Biochemist: The target is ribosomal protein L7Ae from Bacillaceae, with this sequence: MTASFLSFLGLAARAGRVKTGDDTVLKEMRKGSLHLVIIASDASPNTQKKFRDKSSYYHVPMLIAKDRDSLGQAIGKHSRVIVGVTDKGFANKLISMLDD

The starting minibinder is: SREEREIEIHAGFIEIIREFYRRGFLRAALQLALFEIENVAERLRRARRERHRREYRELLRELFRLVREIREEIRRRRQ

A model of the two together, with the target as the first chain:
């Protein structure tokens, strides 16, 4: 049985290695604490641009993946357009799972 | 210098992307490479010294080649 991107994101969230919410994610970026930003595919163009620009500025890898309902549900929340991963190992594993 | 350090950060990220590609994570490598192209292009637009502009252009050439390689491999696997 192959673990899914969303299932592993949930594991990262339960391990306390996920942040969400615009202000919280930006704060973690500024601190140098984020190793991956996931942007929902259905995030508005303004939201995508904002976080792409910030991710570029703070040198945080960025992926566009899934949708806001799937991301929110995976981490035990309502819909979420932005999810930050605060652990390098979890981040690298999630990146590798994008194809699967 | 600050700009030289910036250039090295981007070069390092390209190597990280190559590693994802080498390991066969093609969609991830492609997304990251396209993201990095935009990052480096913005830096090139803002760079004032010709030496730094030349270095950013070199990084962009590397990224375009990498994207081409990844896209070719994706096509090959579809066949």
């Amino acid at each position: 049985m192959t673990a899914s991107f969303l299932s592993f994101l949930g594991l990262a969230a339960r391990a306390g290695r996920v942040k969400t919410g615009d202000d919280t994610v930006l704060k973690e970026m500024r601190k140098g604490s984020l190793h991956l930003v996931i942007i929902a595919s259905d995030a508005s163009p303004n939201t995508q641009k904002k976080f792409r620009d910030k991710s570029s500025y703070y040198h945080v890898p960025m992926l566009i993946a899934k949708d806001r309902d799937s991301l929110g549900q995976a981490i035990g929340k309502h819909s979420r357009v932005i999810v930050g991963v605060t652990d390098k190992g979890f981040a690298n594993k999630l990146i590798s799972m994008l194809d699967d | 210098s600050r700009e030289e350090r910036e250039i090295e950060i981007h070069a390092g990220f390209i190597e990280i992307i190559r590693e994802f590609y080498r390991r066969g994570f093609l969609r991830a490598a492609l997304q990251l490479a396209l993201f990095e192209i935009e990052n480096v292009a913005e830096r090139l637009r803002r760079a004032r010294r010709e030496r730094h502009r030349r270095e950013y252009r070199e990084l962009l050439r590397e990224l375009f080649r990498l994207v081409r390689e990844i896209r070719e491999e994706i096509r090959r696997r579809r066949q």

Structural biologist: All structures and outcomes here are computed, not measured, and may not reflect real binding.

Biochemist: Assume L32H and F35L are introduced into the binder's second helix. Is binding predicted to drop?

Structural biologist: Yes, sharply, with no reliable pose left. In the starting design, L32 rests on the target's P61 and L63, while F35 spans R52, S55, S56, P61 and M62. Burying a polar histidine or shrinking F35 could each be costly.

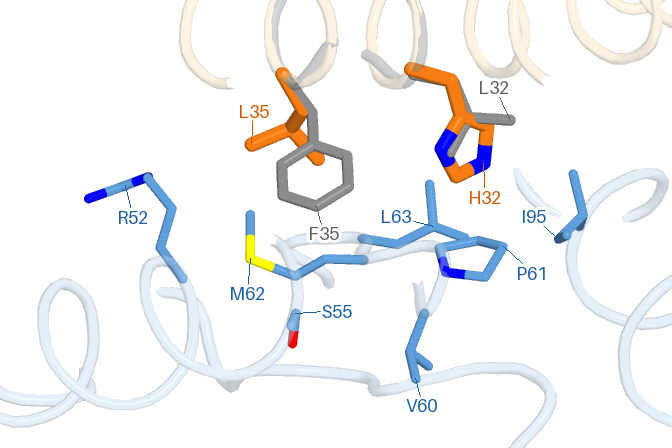
L32H and F35L overlaid on the earlier pose near R52, P61 and L63, with old side chains gray, new ones orange and target residues blue. In every panel, a dashed line is a polar contact in that particular model; the discussion ignores those that don't recur across predictions.

Biochemist: What does G24S do to binding?

Structural biologist: It is predicted to weaken it greatly, leaving the placement uncertain. G24 only grazes the target's D99, so contacts explain little. Perhaps this loop needs a backbone shape that glycine adopts most easily.

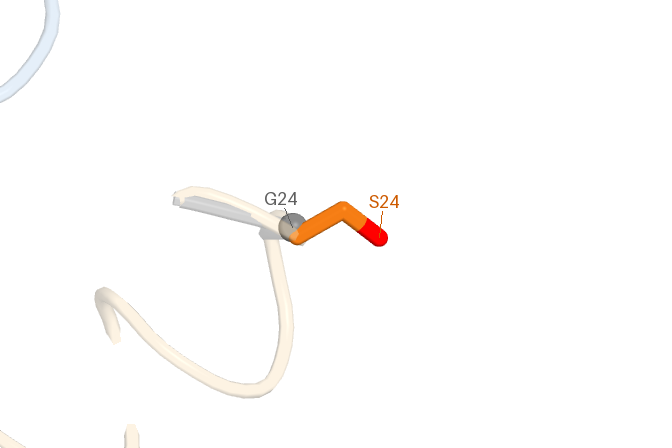
G24S, with no target residue close enough to draw.

Biochemist: Is F25H bad news for binding?

Structural biologist: No, predicted binding rises, and this mutant becomes the baseline. In the loop, F25 lies against the target's S96. Histidine keeps that contact and adds a hydrogen bond to its backbone, which may outweigh the binder's L32 slipping off P61.

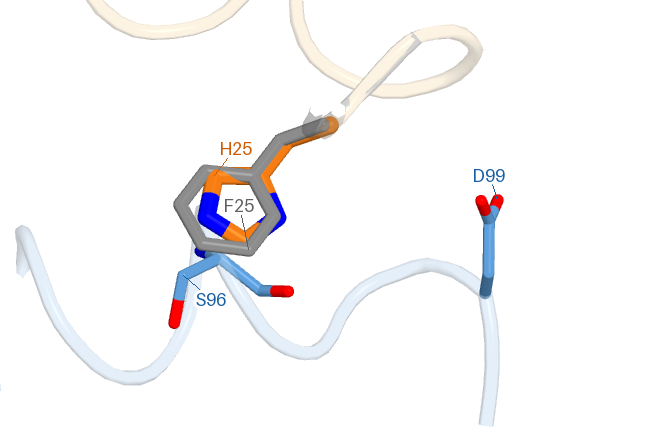
F25H beside the target's S96 and D99.

Biochemist: Are F35Q and E36Q likely to be harmful?

Structural biologist: No, they are predicted to help, and both join the baseline. Q35 covers less of the target than phenylalanine but still touches R52 and M62, and hydrogen-bonds to the M62 backbone. Q36 bonds to the target's S56, where E36 has no steady partner. The pose shifts, with the binder's I9 gaining contact with Y57 and the H59 backbone, while E6 loses its bond to H59. Neither substitution can claim the gain alone.

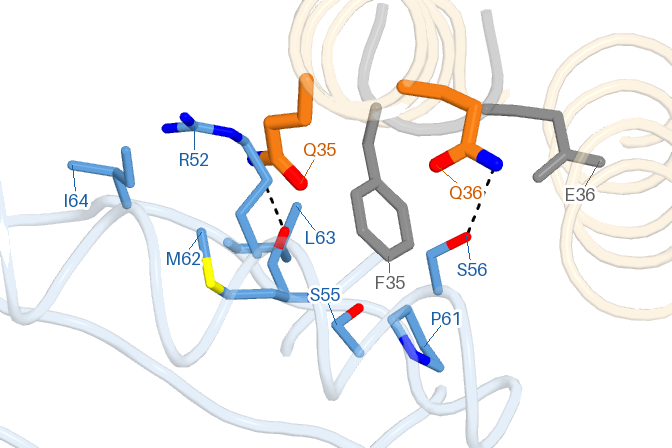
F35Q and E36Q near the target's R52, S56 and M62.

Biochemist: Suppose we add I9W, H10N, G12L and H25M. Does predicted binding fall?

Structural biologist: Yes, steeply, and no dependable complex emerges. In the baseline's first helix, I9 and H10 meet the target's S56, Y57 and H59, and G12 skims H59. Extra bulk could crowd that surface, and the loop also loses its histidine, so the cause is unresolved.

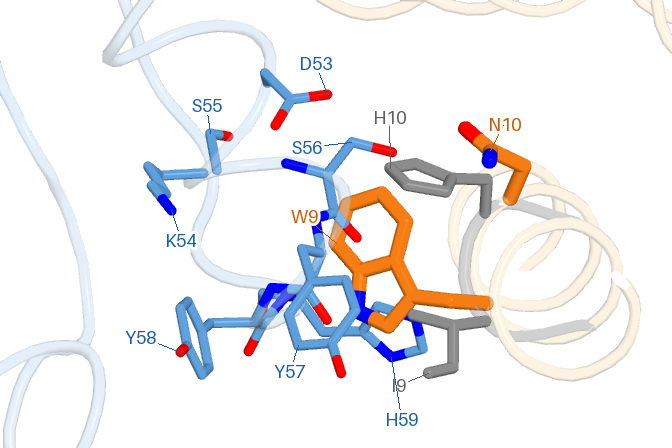
I9W and H10N overlaid on the earlier pose near the target's S56, Y57 and H59.

Biochemist: How do I16R and L32V affect binding?

Structural biologist: They weaken it severely in the prediction, with no settled pose. I16 leans on the target's H59, and L32 on P61 and M62. Arginine puts charge into a packing position, while valine is shorter and less suited to a helix. Either might be responsible.

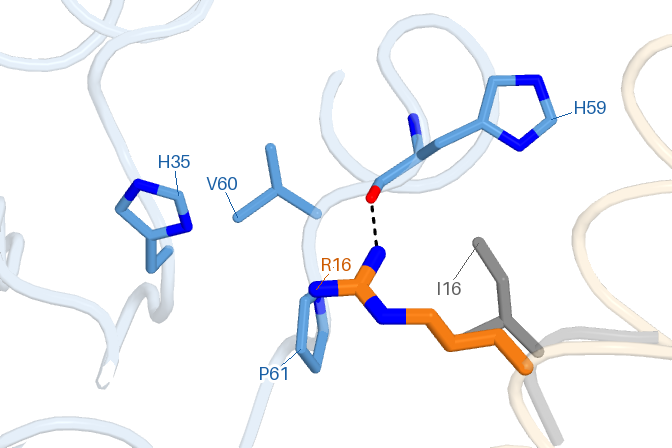
I16R near the target's H59, V60 and P61.

Biochemist: Is N39Q bad news?

Structural biologist: Yes, predicted binding suffers badly. In the second helix, N39 hydrogen-bonds to both the side chain and backbone of the target's R52. Glutamine keeps the backbone bond but trades the other for S56, while the binder's H10 leaves S56 and F13 leaves P61. The extra length may disturb how the first helix sits.

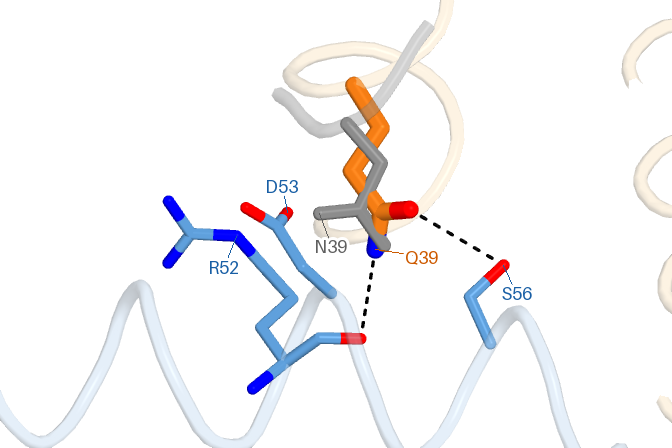
N39Q beside the target's R52, D53 and S56.

Biochemist: Are F13M, L34E, R46A and Y56F likely to hurt?

Structural biologist: No, the prediction improves, and all are carried forward. M13 stays against the target's S56 and H59 but gives up V60 and P61. R46A removes a positive charge near the target's K49, plausibly easing repulsion. The binder's positions 34 and 56 have no steady target contact before or after. Its I9 and N39 now engage S56 as H10 lets go. The credit cannot be divided.

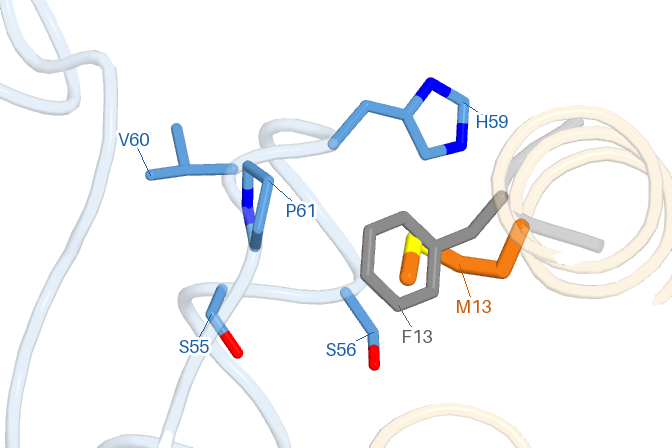
F13M near the target's S56, H59 and P61.

Biochemist: Assume I16T, F20Y, H25N and L26I come next. Is binding expected to drop?

Structural biologist: Yes, by a lot. T16 loses isoleucine's contact with the target's H59. Y20 keeps I95 and bonds to N92 but leaves P61. N25 bonds to the S96 backbone but leaves I95, and I26 preserves the backbone bond to D99. New hydrogen bonds apparently cannot repay the lost packing.

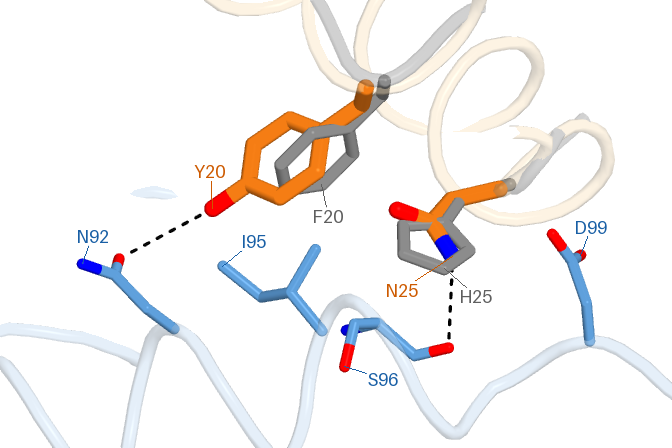
F20Y and H25N near the target's N92, I95 and S96, with the old binder overlaid on the new pose.

Biochemist: What do I9N, R23I, G24N and Q35L do?

Structural biologist: They greatly weaken predicted binding, and the docking becomes unreliable. Leucine's side chain cannot reproduce Q35's bond to the target's M62, and asparagine is a poor stand-in for I9 against S56 and Y57. R23 only brushes N92, but losing the loop glycine may matter.

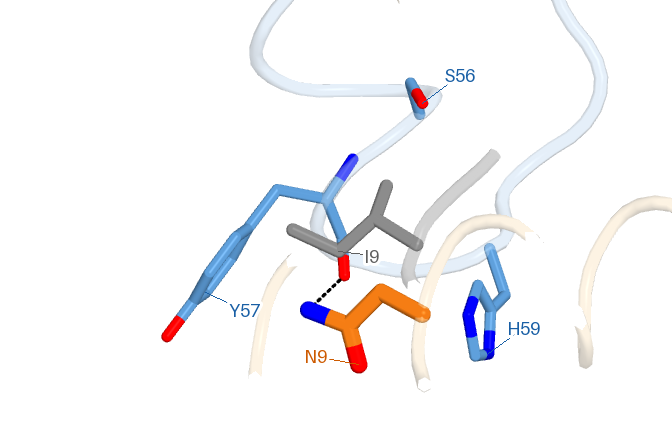
I9N near the target's S56, Y57 and H59.

Biochemist: Are Q35Y and N39Q bad news for binding?

Structural biologist: Yes, the predicted loss is large, with no trustworthy pose. Both positions meet the target's R52, and Q35 also bonds to the M62 backbone. N39Q already does harm alone, so this says little about tyrosine.

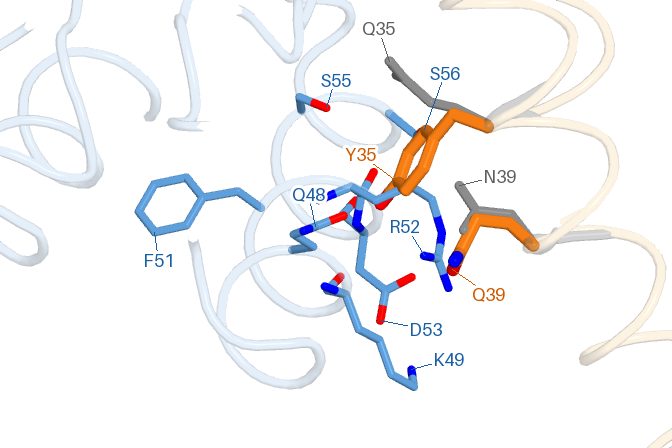
Q35Y and N39Q overlaid on the earlier pose near the target's R52, D53 and S56.

Biochemist: Are I9Q, I16F, L32F and E42K likely to be harmful?

Structural biologist: Yes, very harmful by prediction, and the binder finds no clear position. E42 forms salt bridges with the target's K49 and R52, which lysine would repel. The other substitutions alter the packing against Y57, H59 and P61, so several causes are possible.

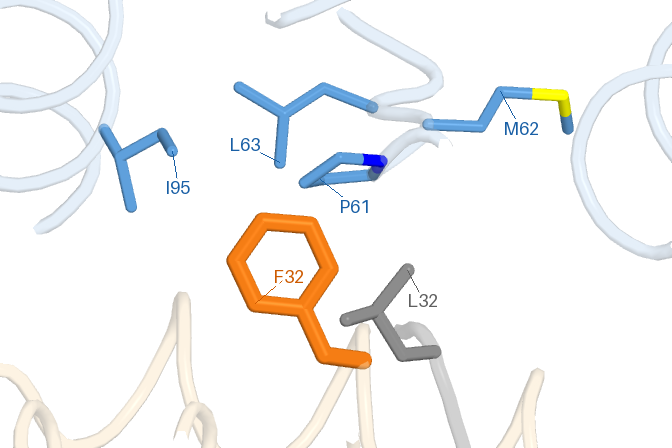
L32F near the target's P61, M62 and L63.

Biochemist: Suppose Q31V and N39R are introduced. Is binding predicted to fall?

Structural biologist: Yes, heavily, without a credible pose. In the second helix, Q31 lies on the target's L63 and bonds to the I64 backbone, a bond valine's side chain cannot make. Arginine at 39 would bring positive charge up to the target's R52.

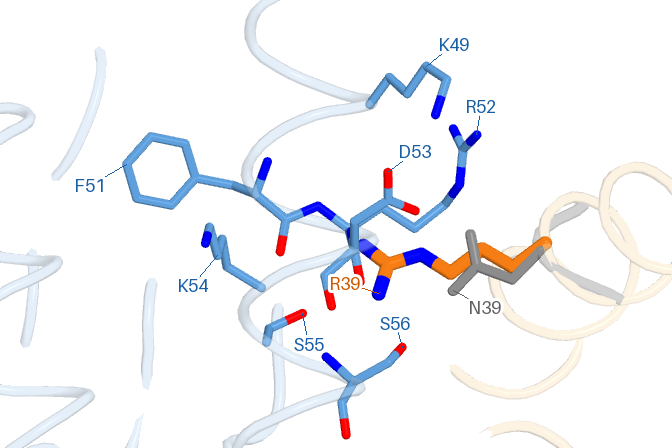
N39R overlaid on the earlier pose near the target's K49, R52 and D53.

Biochemist: What happens with F20Q and L32V?

Structural biologist: Predicted binding weakens greatly. F20, in the first helix, bridges the target's P61 and I95, whereas glutamine scarcely reaches I95. V32 also leaves P61 and only grazes M62, and the binder's I9 loses its backbone bond to H59. Uncovering this hydrophobic patch probably costs the most.

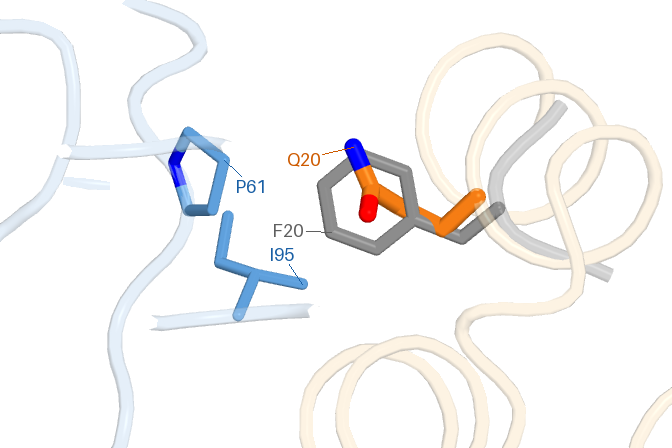
F20Q near the target's P61 and I95.

Biochemist: Is R27L bad news?

Structural biologist: Yes, binding is expected to suffer greatly, and the pose is no longer well defined. R27, early in the second helix, lies against the target's L98 and D99, with a backbone bond to D99. Leucine could keep that bond, so arginine's reach or charge probably matters.

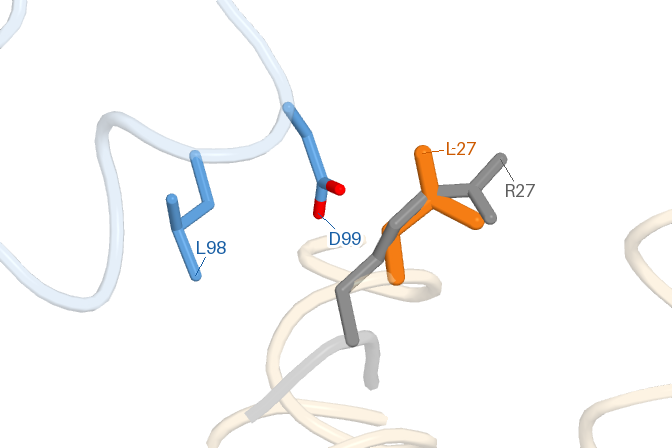
R27L beside the target's L98 and D99.

Biochemist: Are R23W and L26E likely to hurt?

Structural biologist: Yes, the computed drop is steep, with no convincing placement. L26 bonds through its backbone to the target's D99, so glutamate may set like charges together. Tryptophan adds bulk where R23 just skims N92, and could contribute.

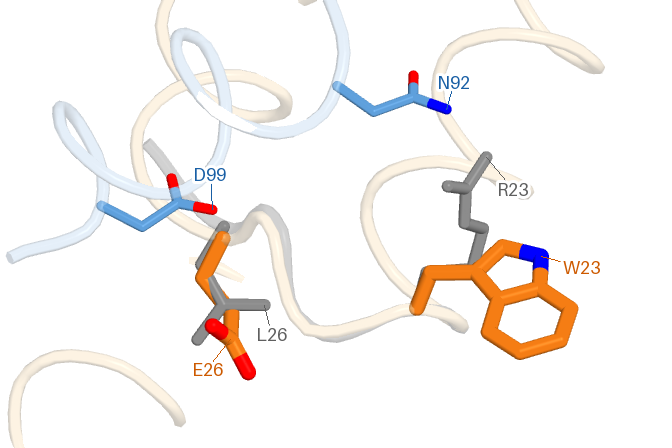
R23W and L26E near the target's N92 and D99.

Biochemist: Assume M13F, H25Y, N39D and E42R. Does predicted binding drop?

Structural biologist: Yes, substantially. F13 adds contact with the target's V60, and Y25 keeps I95 and S96. D39 forms a salt bridge with R52 but loses the bond to S56 and sits near the negative D53. R42 pairs with D53 but gives up its bridges to K49 and R52, and now faces K49 with like charge. That exchange of charges is a plausible cause, though not isolated.

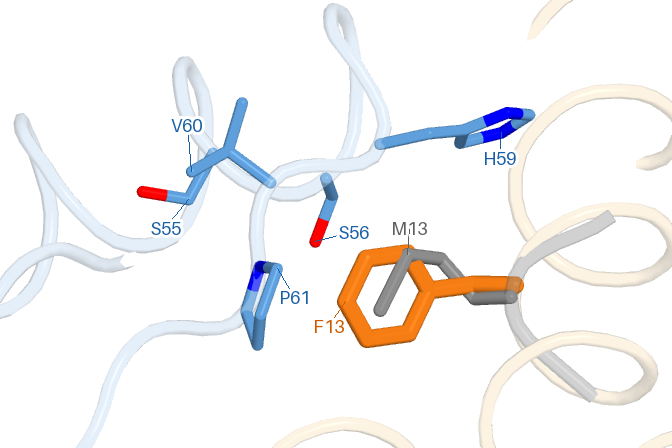
M13F near the target's S56, H59 and V60.

Biochemist: What does F20L do to binding?

Structural biologist: It weakens predicted binding markedly. Leucine loses the target's P61 and hardly reaches I95, and the binder's I9 again loses its backbone bond to H59. Being hydrophobic seems insufficient here without phenylalanine's size and shape.

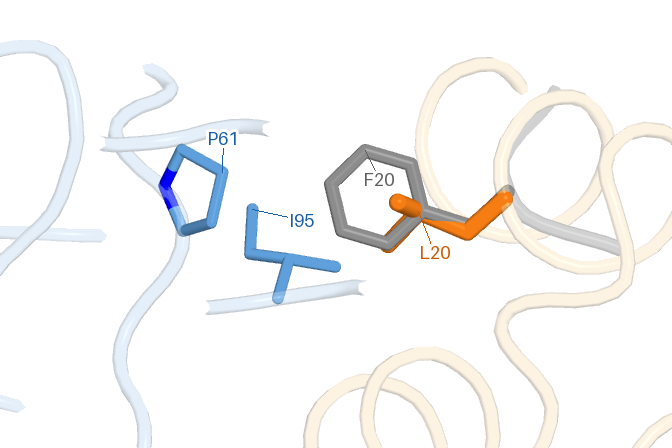
F20L near the target's P61 and I95.

Biochemist: Which design comes out best overall?

Structural biologist: The baseline carrying F13M, F25H, L34E, F35Q, E36Q, R46A and Y56F. It is predicted to bind far better than the start, with a confidently modelled interface: SREEREIEIHAGMIEIIREFYRRGHLRAALQLAEQQIENVAERLRAARRERHRREFRELLRELFRLVREIREEIRRRRQ

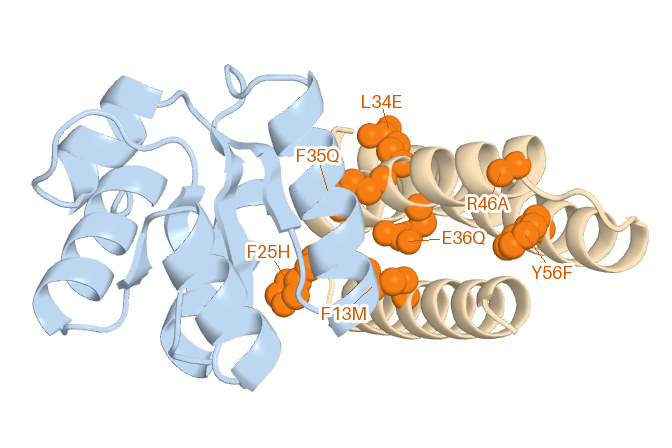
The final complex, with the target pale blue, the binder pale orange and side chains that differ from the start as orange spheres.

Biochemist: So what does this target want from a binder?

Structural biologist: The predictions favor hydrophobic packing bordered by well-placed polar groups. The binder's F20 and L32 cover the target's P61, with F20 also reaching I95, while I9, M13 and I16 line the stretch from S56 to H59. Around the binder's loop, they favor glycine at 24, histidine at 25 against S96, and arginine at 27 against L98 and D99.

Along the second helix, glutamines at 31 and 35 bond to the target's backbone at I64 and M62. Q36 and the short, neutral N39 engage S56, and N39 also holds R52. E42 pairs with the target's K49 and R52, and R43 with D53.

The clearest things to avoid are the single substitutions F20L, G24S, R27L and N39Q. Evidence from combined substitutions also argues, less firmly, against replacing I9, I16 or L32, placing positive charge near the target's K49 and R52, or placing negative charge beside its D99.